A minibinder and its variants against a YbaB/EbfC family protein

The target is a YbaB/EbfC DNA-binding family protein from Tsukamurella, or possibly one domain of it: MSAEMDRIEARVVHQLGVMRTASEDLDEVRVTVSSPDGSVRVELDGVCALVGLTLTPAALRLDGAVLGRRIVDTCAVAAREVAARRGAVMERFHTDFAEPGSESPVRASNF

The starting design is an 86-residue minibinder: SEEEKRVLKEVKKFEKRVKKLRKRLKEARKNPKVSKKRVKGYEKSLDEVNQMLNAIKKNPSLYKGYEAAIDATLNALEIQVKKLEQ

This is the structural model for those sequences.
Amino acid sequence: MSAEMDRIEARVVHQLGVMRTASEDLDEVRVTVSSPDGSVRVELDGVCALVGLTLTPAALRLDGAVLGRRIVDTCAVAAREVAARRGAVMERFHTDFAEPGSESPVRASNF
Amino acid sequence: SEEEKRVLKEVKKFEKRVKKLRKRLKEARKNPKVSKKRVKGYEKSLDEVNQMLNAIKKNPSLYKGYEAAIDATLNALEIQVKKLEQ
């Protein structure tokens, strides 16, 4: 039984596992943000689709244009957070993919 | 879009590498000295690569993040199959 074949097999299993974990983490991204006054709360999924919207009674008393702007502004904040969370997942993925198991190279020059 | 068309063209190149490896494994399986357990394991790994390629076809924006990883994984599988054939 070849030790080199076993080592390469373990590397492939690790690489596929890291890719699977990253895909699952991206699918789980959910962000909830409230407006500064708490009148609007939005929830975005990992592709910035609006999946939740909560309005207080105070929000419902606003002029429609003001409410619409507040919703848009709250979504913009949430979208920036979605992007940050996706970036963190991908950074962890790239680190885990390059550094299998307990070994941690100081600098990877093969990038 | 043009970026999507470019990504799909690159995915097709990866799919060809997977298909070639599957053919090589099918032929290697005919040799009684070749471990059937190893062949099955490599076929499972190729199935997982195909699943990732299919995900990229559905969402081409994933390509940039996964391209190098898929290439590295296929390179490793190509080495494994070559050793298996020897």
């Amino acid at each position: 039984m070849s030790a080199e074949m076993d080592r390469i097999e373990a590397r492939v299993v690790h690489q596929l596992g890291v890719m699977r974990t990253a895909s699952e983490d991206l699918d789980e991204v959910r962000v909830t943000v409230s407006s500064p006054d708490g009148s609007v709360r939005v929830e975005l999924d990992g592709v910035c689709a609006l999946v939740g919207l909560t309005l207080t009674p105070a929000a419902l008393r606003l002029d429609g244009a003001v409410l619409g702007r507040r919703i848009v502004d709250t979504c913009a904040v949430a979208a920036r957070e979605v992007a940050a969370r996706r970036g963190a997942v991908m950074e962890r993925f790239h680190t885990d993919f390059a550094e299998p198991g307990s070994e941690s190279p100081v600098r990877a020059s093969n990038f | 879009s043009e970026e999507e068309k470019r990504v799909l063209k690159e995915v097709k190149k990866f799919e060809k590498r997977v298909k070639k490896l599957r053919k090589r494994l099918k032929e290697a399986r005919k040799n009684p000295k070749v471990s059937k357990k190893r062949v099955k394991g490599y076929e499972k790994s190729l199935d997982e690569v195909n699943q990732m390629l299919n995900a990229i076809k559905k969402n081409p924006s994933l390509y940039k993040g996964y391209e190098a990883a898929i290439d590295a994984t296929l390179n490793a599988l190509e080495i494994q199959v070559k050793k298996l054939e020897q």

The site is mostly helical. Along one stretch, the target presents nonpolar M5, I8, V12, L16 and M19, bordered by charged E4, D6, E9 and R20, while a second stretch supplies F93 and F97. On the binder's second helix, R38 forms salt bridges with target D6 and E9, Y42 hydrogen-bonds to target E9, and E48 pairs with target R20. The binder's third helix lies along the site from Y66 to K83.

All structures and binding outcomes described here come from computation, not measurement. Each trial makes one or more swaps in the current lead, the best design so far, which at first is the starting design.

Trial 1 combines A69->F, A72->Q and A76->T in the third helix, and predicted affinity falls. The binder shifts pose: F69 keeps target F97 but trades M19 and F93 for R11, V12 and Q15. Binder Q72 loses the alanine's contact with target F97, while T76 rests against target I8. Added bulk may displace the helix, though no single swap can be blamed.

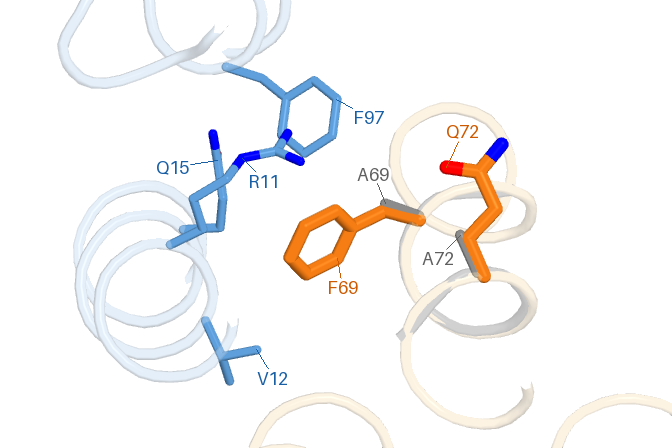
A69->F and A72->Q near target R11, V12, Q15 and F97, with the old binder overlaid on the new pose, old side chains gray, new ones orange and target residues blue. Only one of the repeated predictions is pictured each time, with dashes for its possible hydrogen bonds; the text follows the consensus of the predictions, so the two can differ.

Trial 2, with S45->L, G65->S and A76->I, is predicted to be very harmful. The original residues only graze the target, S45 near its V12 and L16, G65 near its M90, F93 and H94, and A76 near its I8, R11 and V12. The variant cannot be placed reliably, so crowding by the larger replacements is only a possibility.

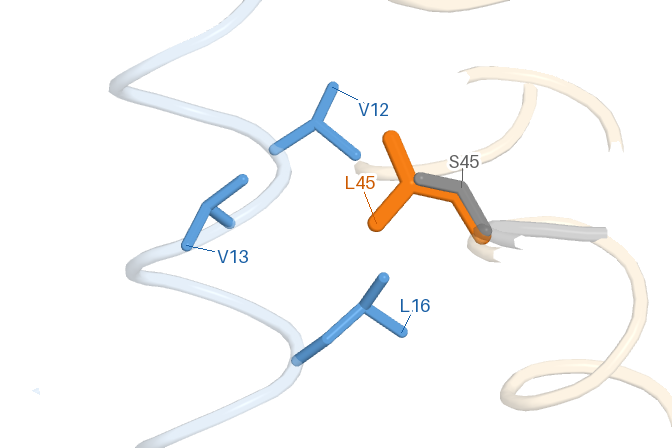
S45->L, overlaid on the earlier pose, with target V12, V13 and L16.

Trial 3 makes E48->I, G65->L and Q80->F, and predicted affinity decreases sharply. No dependable binding mode emerges. Isoleucine cannot replace the salt bridge to target R20, nor phenylalanine the hydrogen bond to the backbone of target I8, while leucine restricts a flexible loop position. Any of these could contribute.

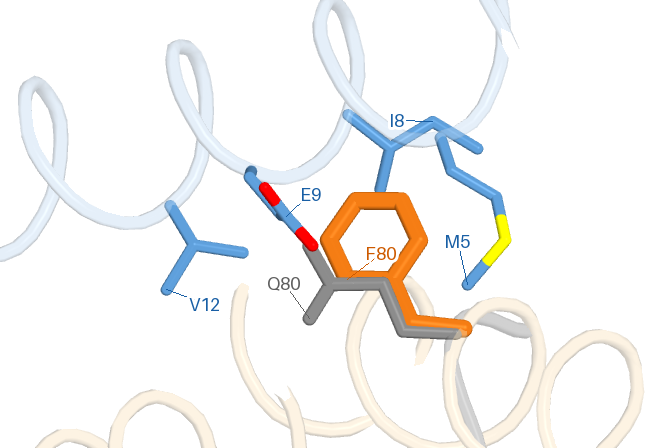
Q80->F, overlaid on the earlier pose, with target M5, I8, E9 and V12.

Trial 4 brings A76->V, I79->F and K83->M to the third helix, and the predicted effect is strongly negative. In the current lead, A76 and I79 brush target I8, and K83 pairs with target E4. The swaps add bulk and remove that charge, but the resulting pose is too uncertain to show which matters.

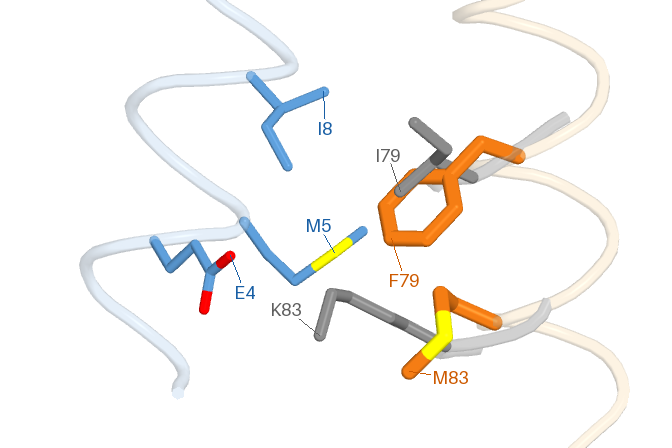
K83->M and I79->F beside target E4, M5 and I8.

Trial 5 makes the single swap Y66->F at the start of the third helix, and predicted affinity rises substantially. The tyrosine lies against target M19, A22 and F93 and hydrogen-bonds to S23. Phenylalanine gives up that hydrogen bonding, keeps the other contacts and adds target L26 and M90. This largely nonpolar pocket appears to suit a ring without a hydroxyl, a group that is costly to take out of water. Elsewhere, binder L84 gains contact with target M5. The variant becomes the current lead.

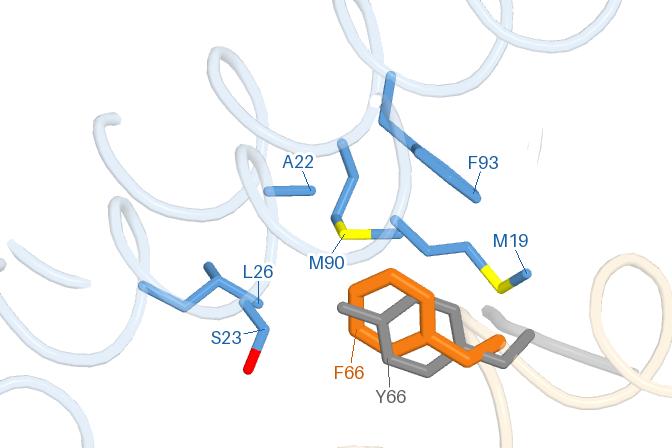
Y66->F among target M19, A22, S23, L26, M90 and F93.

In trial 6, R38->K in the second helix is predicted to be harmful. Arginine touches target M1 and M5 and bridges D6 and E9, whereas lysine retains only the E9 salt bridge. Binder L84 also loses target M5, despite gains elsewhere on its helix. Charge alone seems insufficient, perhaps because arginine's broad guanidinium group spans the two acids more readily.

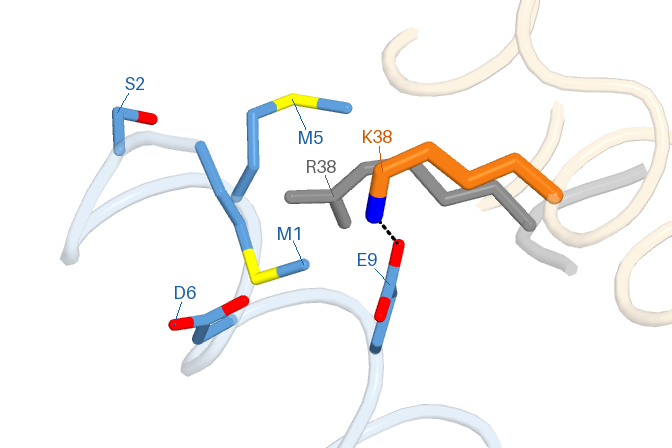
R38->K beside target M1, S2, M5, D6 and E9.

Trial 7 tries R38->V, and predicted affinity falls steeply. Short, uncharged valine makes no lasting contact with the target. Binder Y42 also loses its packing against target E9, as does L84 against target M5. The order of arginine, then lysine, then valine suggests that both charge and reach count here.

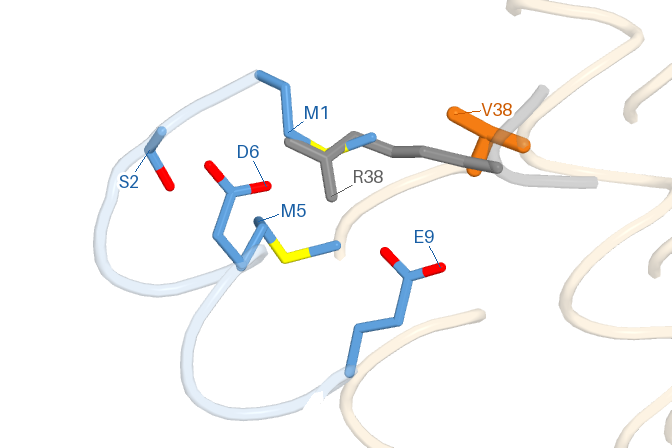
R38->V beside target M1, S2, M5, D6 and E9.

Trial 8 combines E48->Y, L62->V and G65->I, with a strongly negative predicted effect. It removes the charge facing target R20 and puts branched side chains into a loop that skims target L26, R86 and M90. Without a trustworthy pose, these contributions cannot be separated.

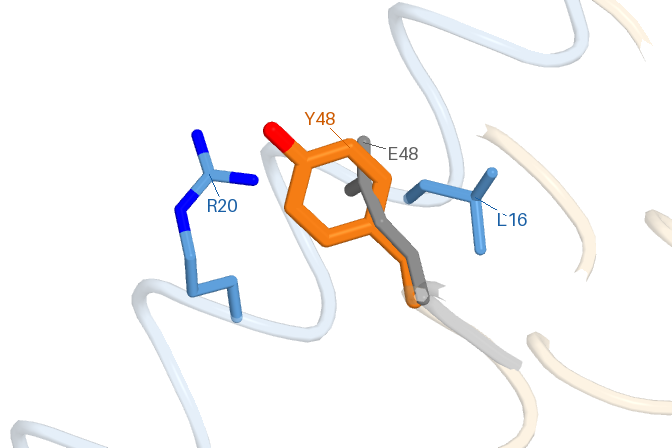
E48->Y, overlaid on the earlier pose, with target L16 and R20.

Trial 9 introduces L62->F, T73->G and K83->Y, and predicted affinity decreases greatly. In the current lead, T73 hydrogen-bonds to target Q15 and touches L16, while binder K83 pairs with target E4. Glycine and tyrosine cannot reproduce those interactions, and glycine may also weaken the helix. The variant's own contacts are unresolved.

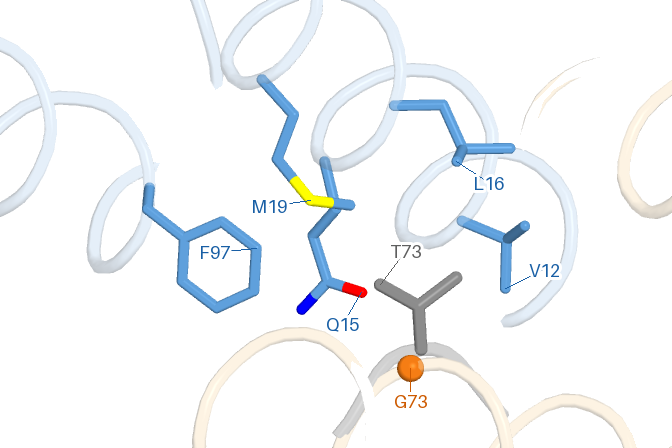
T73->G, overlaid on the earlier pose, with target V12, Q15, L16, M19 and F97.

In trial 10, A69->W, Q80->Y and L84->M are together predicted to be very harmful. Binder A69 nestles among target M19, F93 and F97, where tryptophan may not fit. However, the hydrogen bond from binder Q80 to the backbone of target M5 is also at stake, and there is no credible pose to settle the cause.

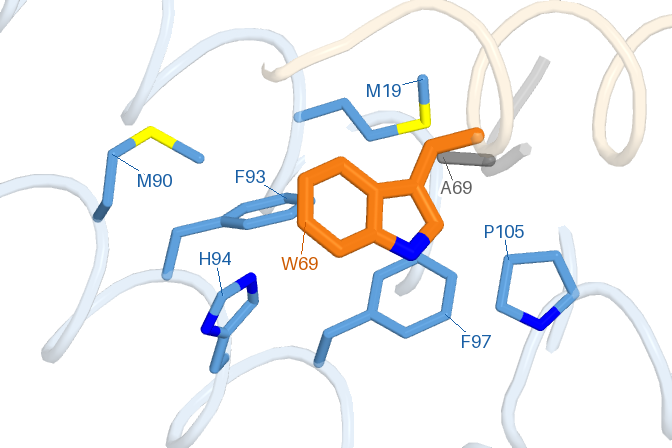
A69->W among target M19, M90, F93, H94, F97 and P105.

Trial 11 makes S35->N, E48->A and A69->L, and predicted affinity falls a long way. Binder S35 has no persistent target contact, so the likelier causes are the lost salt bridge to target R20 and extra bulk at binder position 69. This remains an inference, since the variant's placement is uncertain.

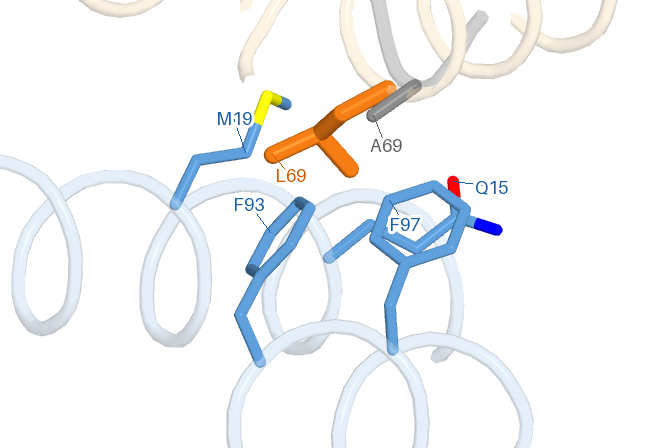
A69->L, overlaid on the earlier pose, with target Q15, M19, F93 and F97.

For trial 12, with R38->L, S61->A and L84->A, the predicted effect is strongly negative. Leucine cannot pair with target D6 and E9, and A84 offers less surface to target M5, while the original S61 only brushes target R86. No reliable complex is modelled, but the single swaps at binder position 38 make losing arginine a plausible cause.

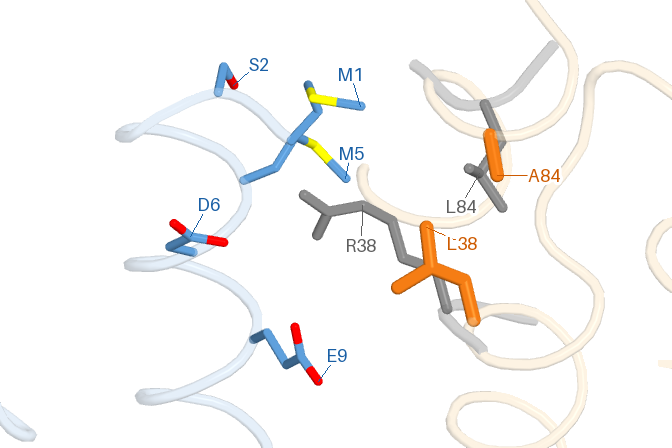
R38->L and L84->A near target M1, S2, M5, D6 and E9.

Trial 13 combines L62->R, Q80->L and L84->F, and predicted affinity increases. Binder L80 exchanges glutamine's hydrogen bond for packing against target M5, I8 and E9, and F84 keeps the contact with target M5. Nonpolar side chains plausibly suit this patch. In the loop, where leucine made only glancing contact, R62 reaches target V47 and hydrogen-bonds through its backbone to target R86. Binder S61 also bonds to R86, and binder Y63 engages target S23 and D27, although F66 loses target M19. The gain belongs to the three swaps jointly, and all join F66 in the current lead.

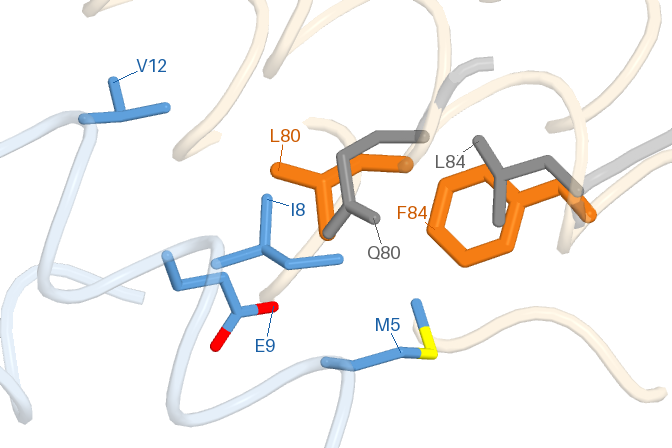
Q80->L and L84->F beside target M5, I8, E9 and V12.

In trial 14, R62->W is predicted to be harmless, with no clear benefit. Tryptophan leaves target V47 and R86 to lie against S23, L26 and D27. Binder Y63 loses its packing with target S23 and its bond to D27, while F66 regains target M19. Gains and losses seem to balance, and the current lead keeps arginine.

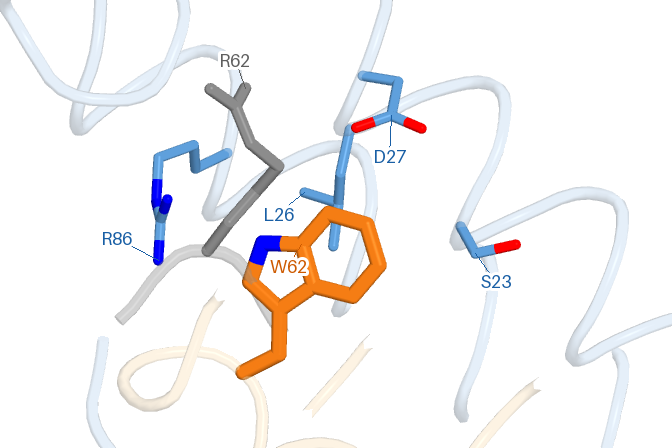
R62->W with target S23, L26, D27 and R86, the old binder overlaid on the new pose.

Trial 15 introduces S45->V, A69->D and L80->R, and predicted affinity decreases sharply. Besides enlarging a side chain near target V12 and L16, it puts charges where alanine meets target M19, F93 and F97 and where leucine meets target M5 and I8. Burying them would probably be costly, although no pose is firm enough to confirm this.

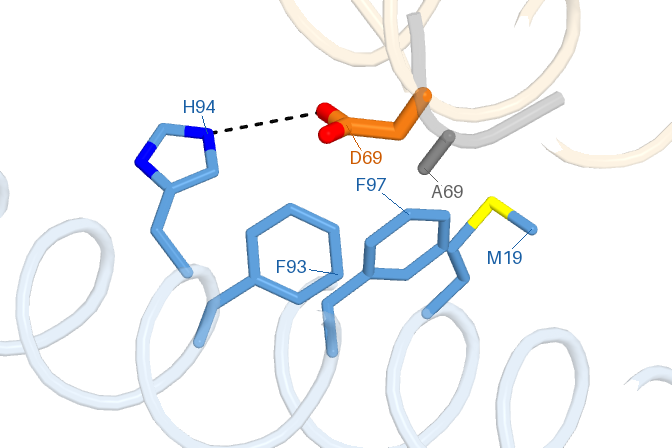
A69->D among target M19, F93, H94 and F97.

Trial 16 makes Y42->R in the second helix, and predicted affinity is essentially unchanged. Tyrosine hydrogen-bonds to target E9 and touches F111. Arginine loses F111 but forms a salt bridge with E9, apparently a fair exchange. The current lead retains tyrosine.

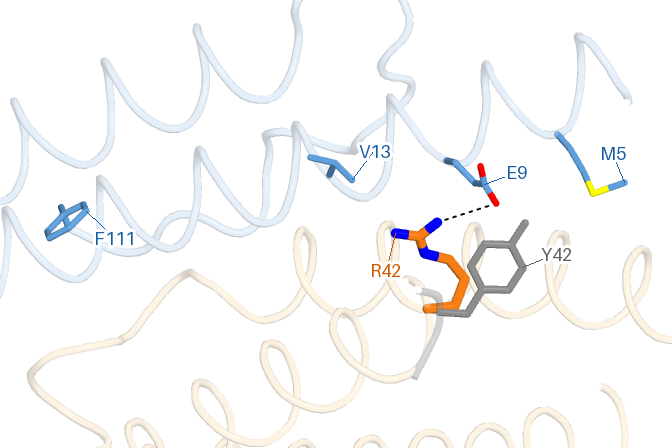
Y42->R beside target M5, E9, V13 and F111.

Trial 17, with T73->Y, L77->V and K83->L, is predicted to be very harmful. Nonpolar contacts persist: Y73 touches target V12, L16 and M19, V77 still meets target V12, and L83 still meets target M5. Yet the hydrogen bond to target Q15 and the salt bridge to E4 disappear, and binder R38 loses target M5. Extra nonpolar contact seems not to repay these losses, though the swaps are not tested separately.

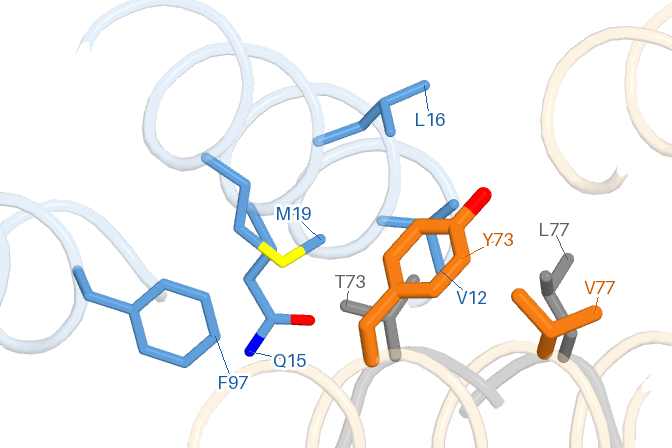
T73->Y and L77->V near target V12, Q15, L16, M19 and F97.

Trial 18 makes K37->M in the second helix, and the predicted effect is about neutral. Lysine rests against target F111, whereas methionine finds no steady partner, suggesting that this loop contact contributes little. The swap is not carried forward.

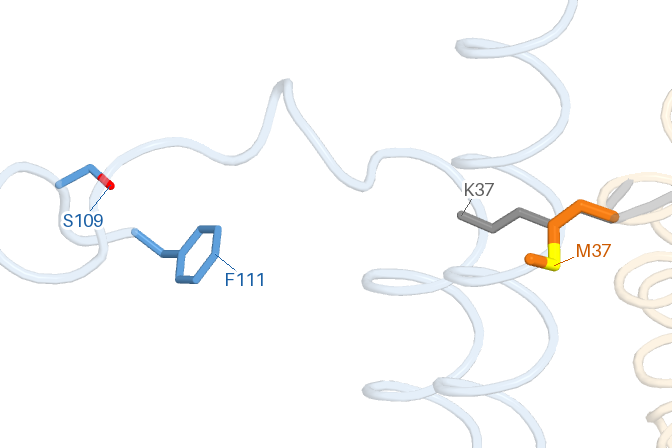
K37->M near target S109 and F111.

The best design overall comes from trial 13. It carries L62->R, Y66->F, Q80->L and L84->F, and its predicted affinity is far above that of the start, with a confidently modelled interface.

Its sequence is: SEEEKRVLKEVKKFEKRVKKLRKRLKEARKNPKVSKKRVKGYEKSLDEVNQMLNAIKKNPSRYKGFEAAIDATLNALEILVKKFEQ

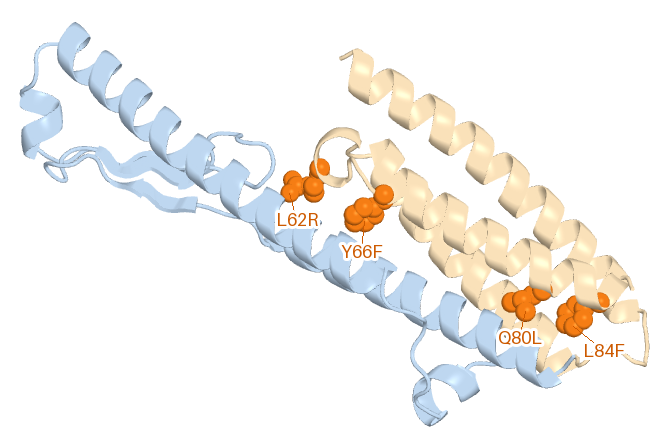
The whole final complex, with the target pale blue, the binder pale orange and side chains that differ from the start as orange spheres.

For this target, the predictions favor a nonpolar binding face with well-placed polar partners around it. The clearest preferences come from single swaps. Binder position 66 does better with phenylalanine than tyrosine in the pocket formed by target A22, L26, M90 and F93. Position 38 calls for arginine against target D6 and E9, with lysine less favorable and valine much less so.

Evidence from combined swaps is less specific. It favors a small alanine at binder position 69, leucine at 80 and phenylalanine at 84 near target M5, and keeping binder E48, T73 and K83 as partners for target R20, Q15 and E4, respectively. There is more freedom at binder position 62, which accepts arginine or tryptophan, at 42, which accepts tyrosine or arginine, and at 37, which accepts lysine or methionine. The predictions disfavor combinations that enlarge the small binder residues at 45, 65, 69 and 76, put charge at 69 and 80, or trade the bordering salt bridges for more nonpolar surface.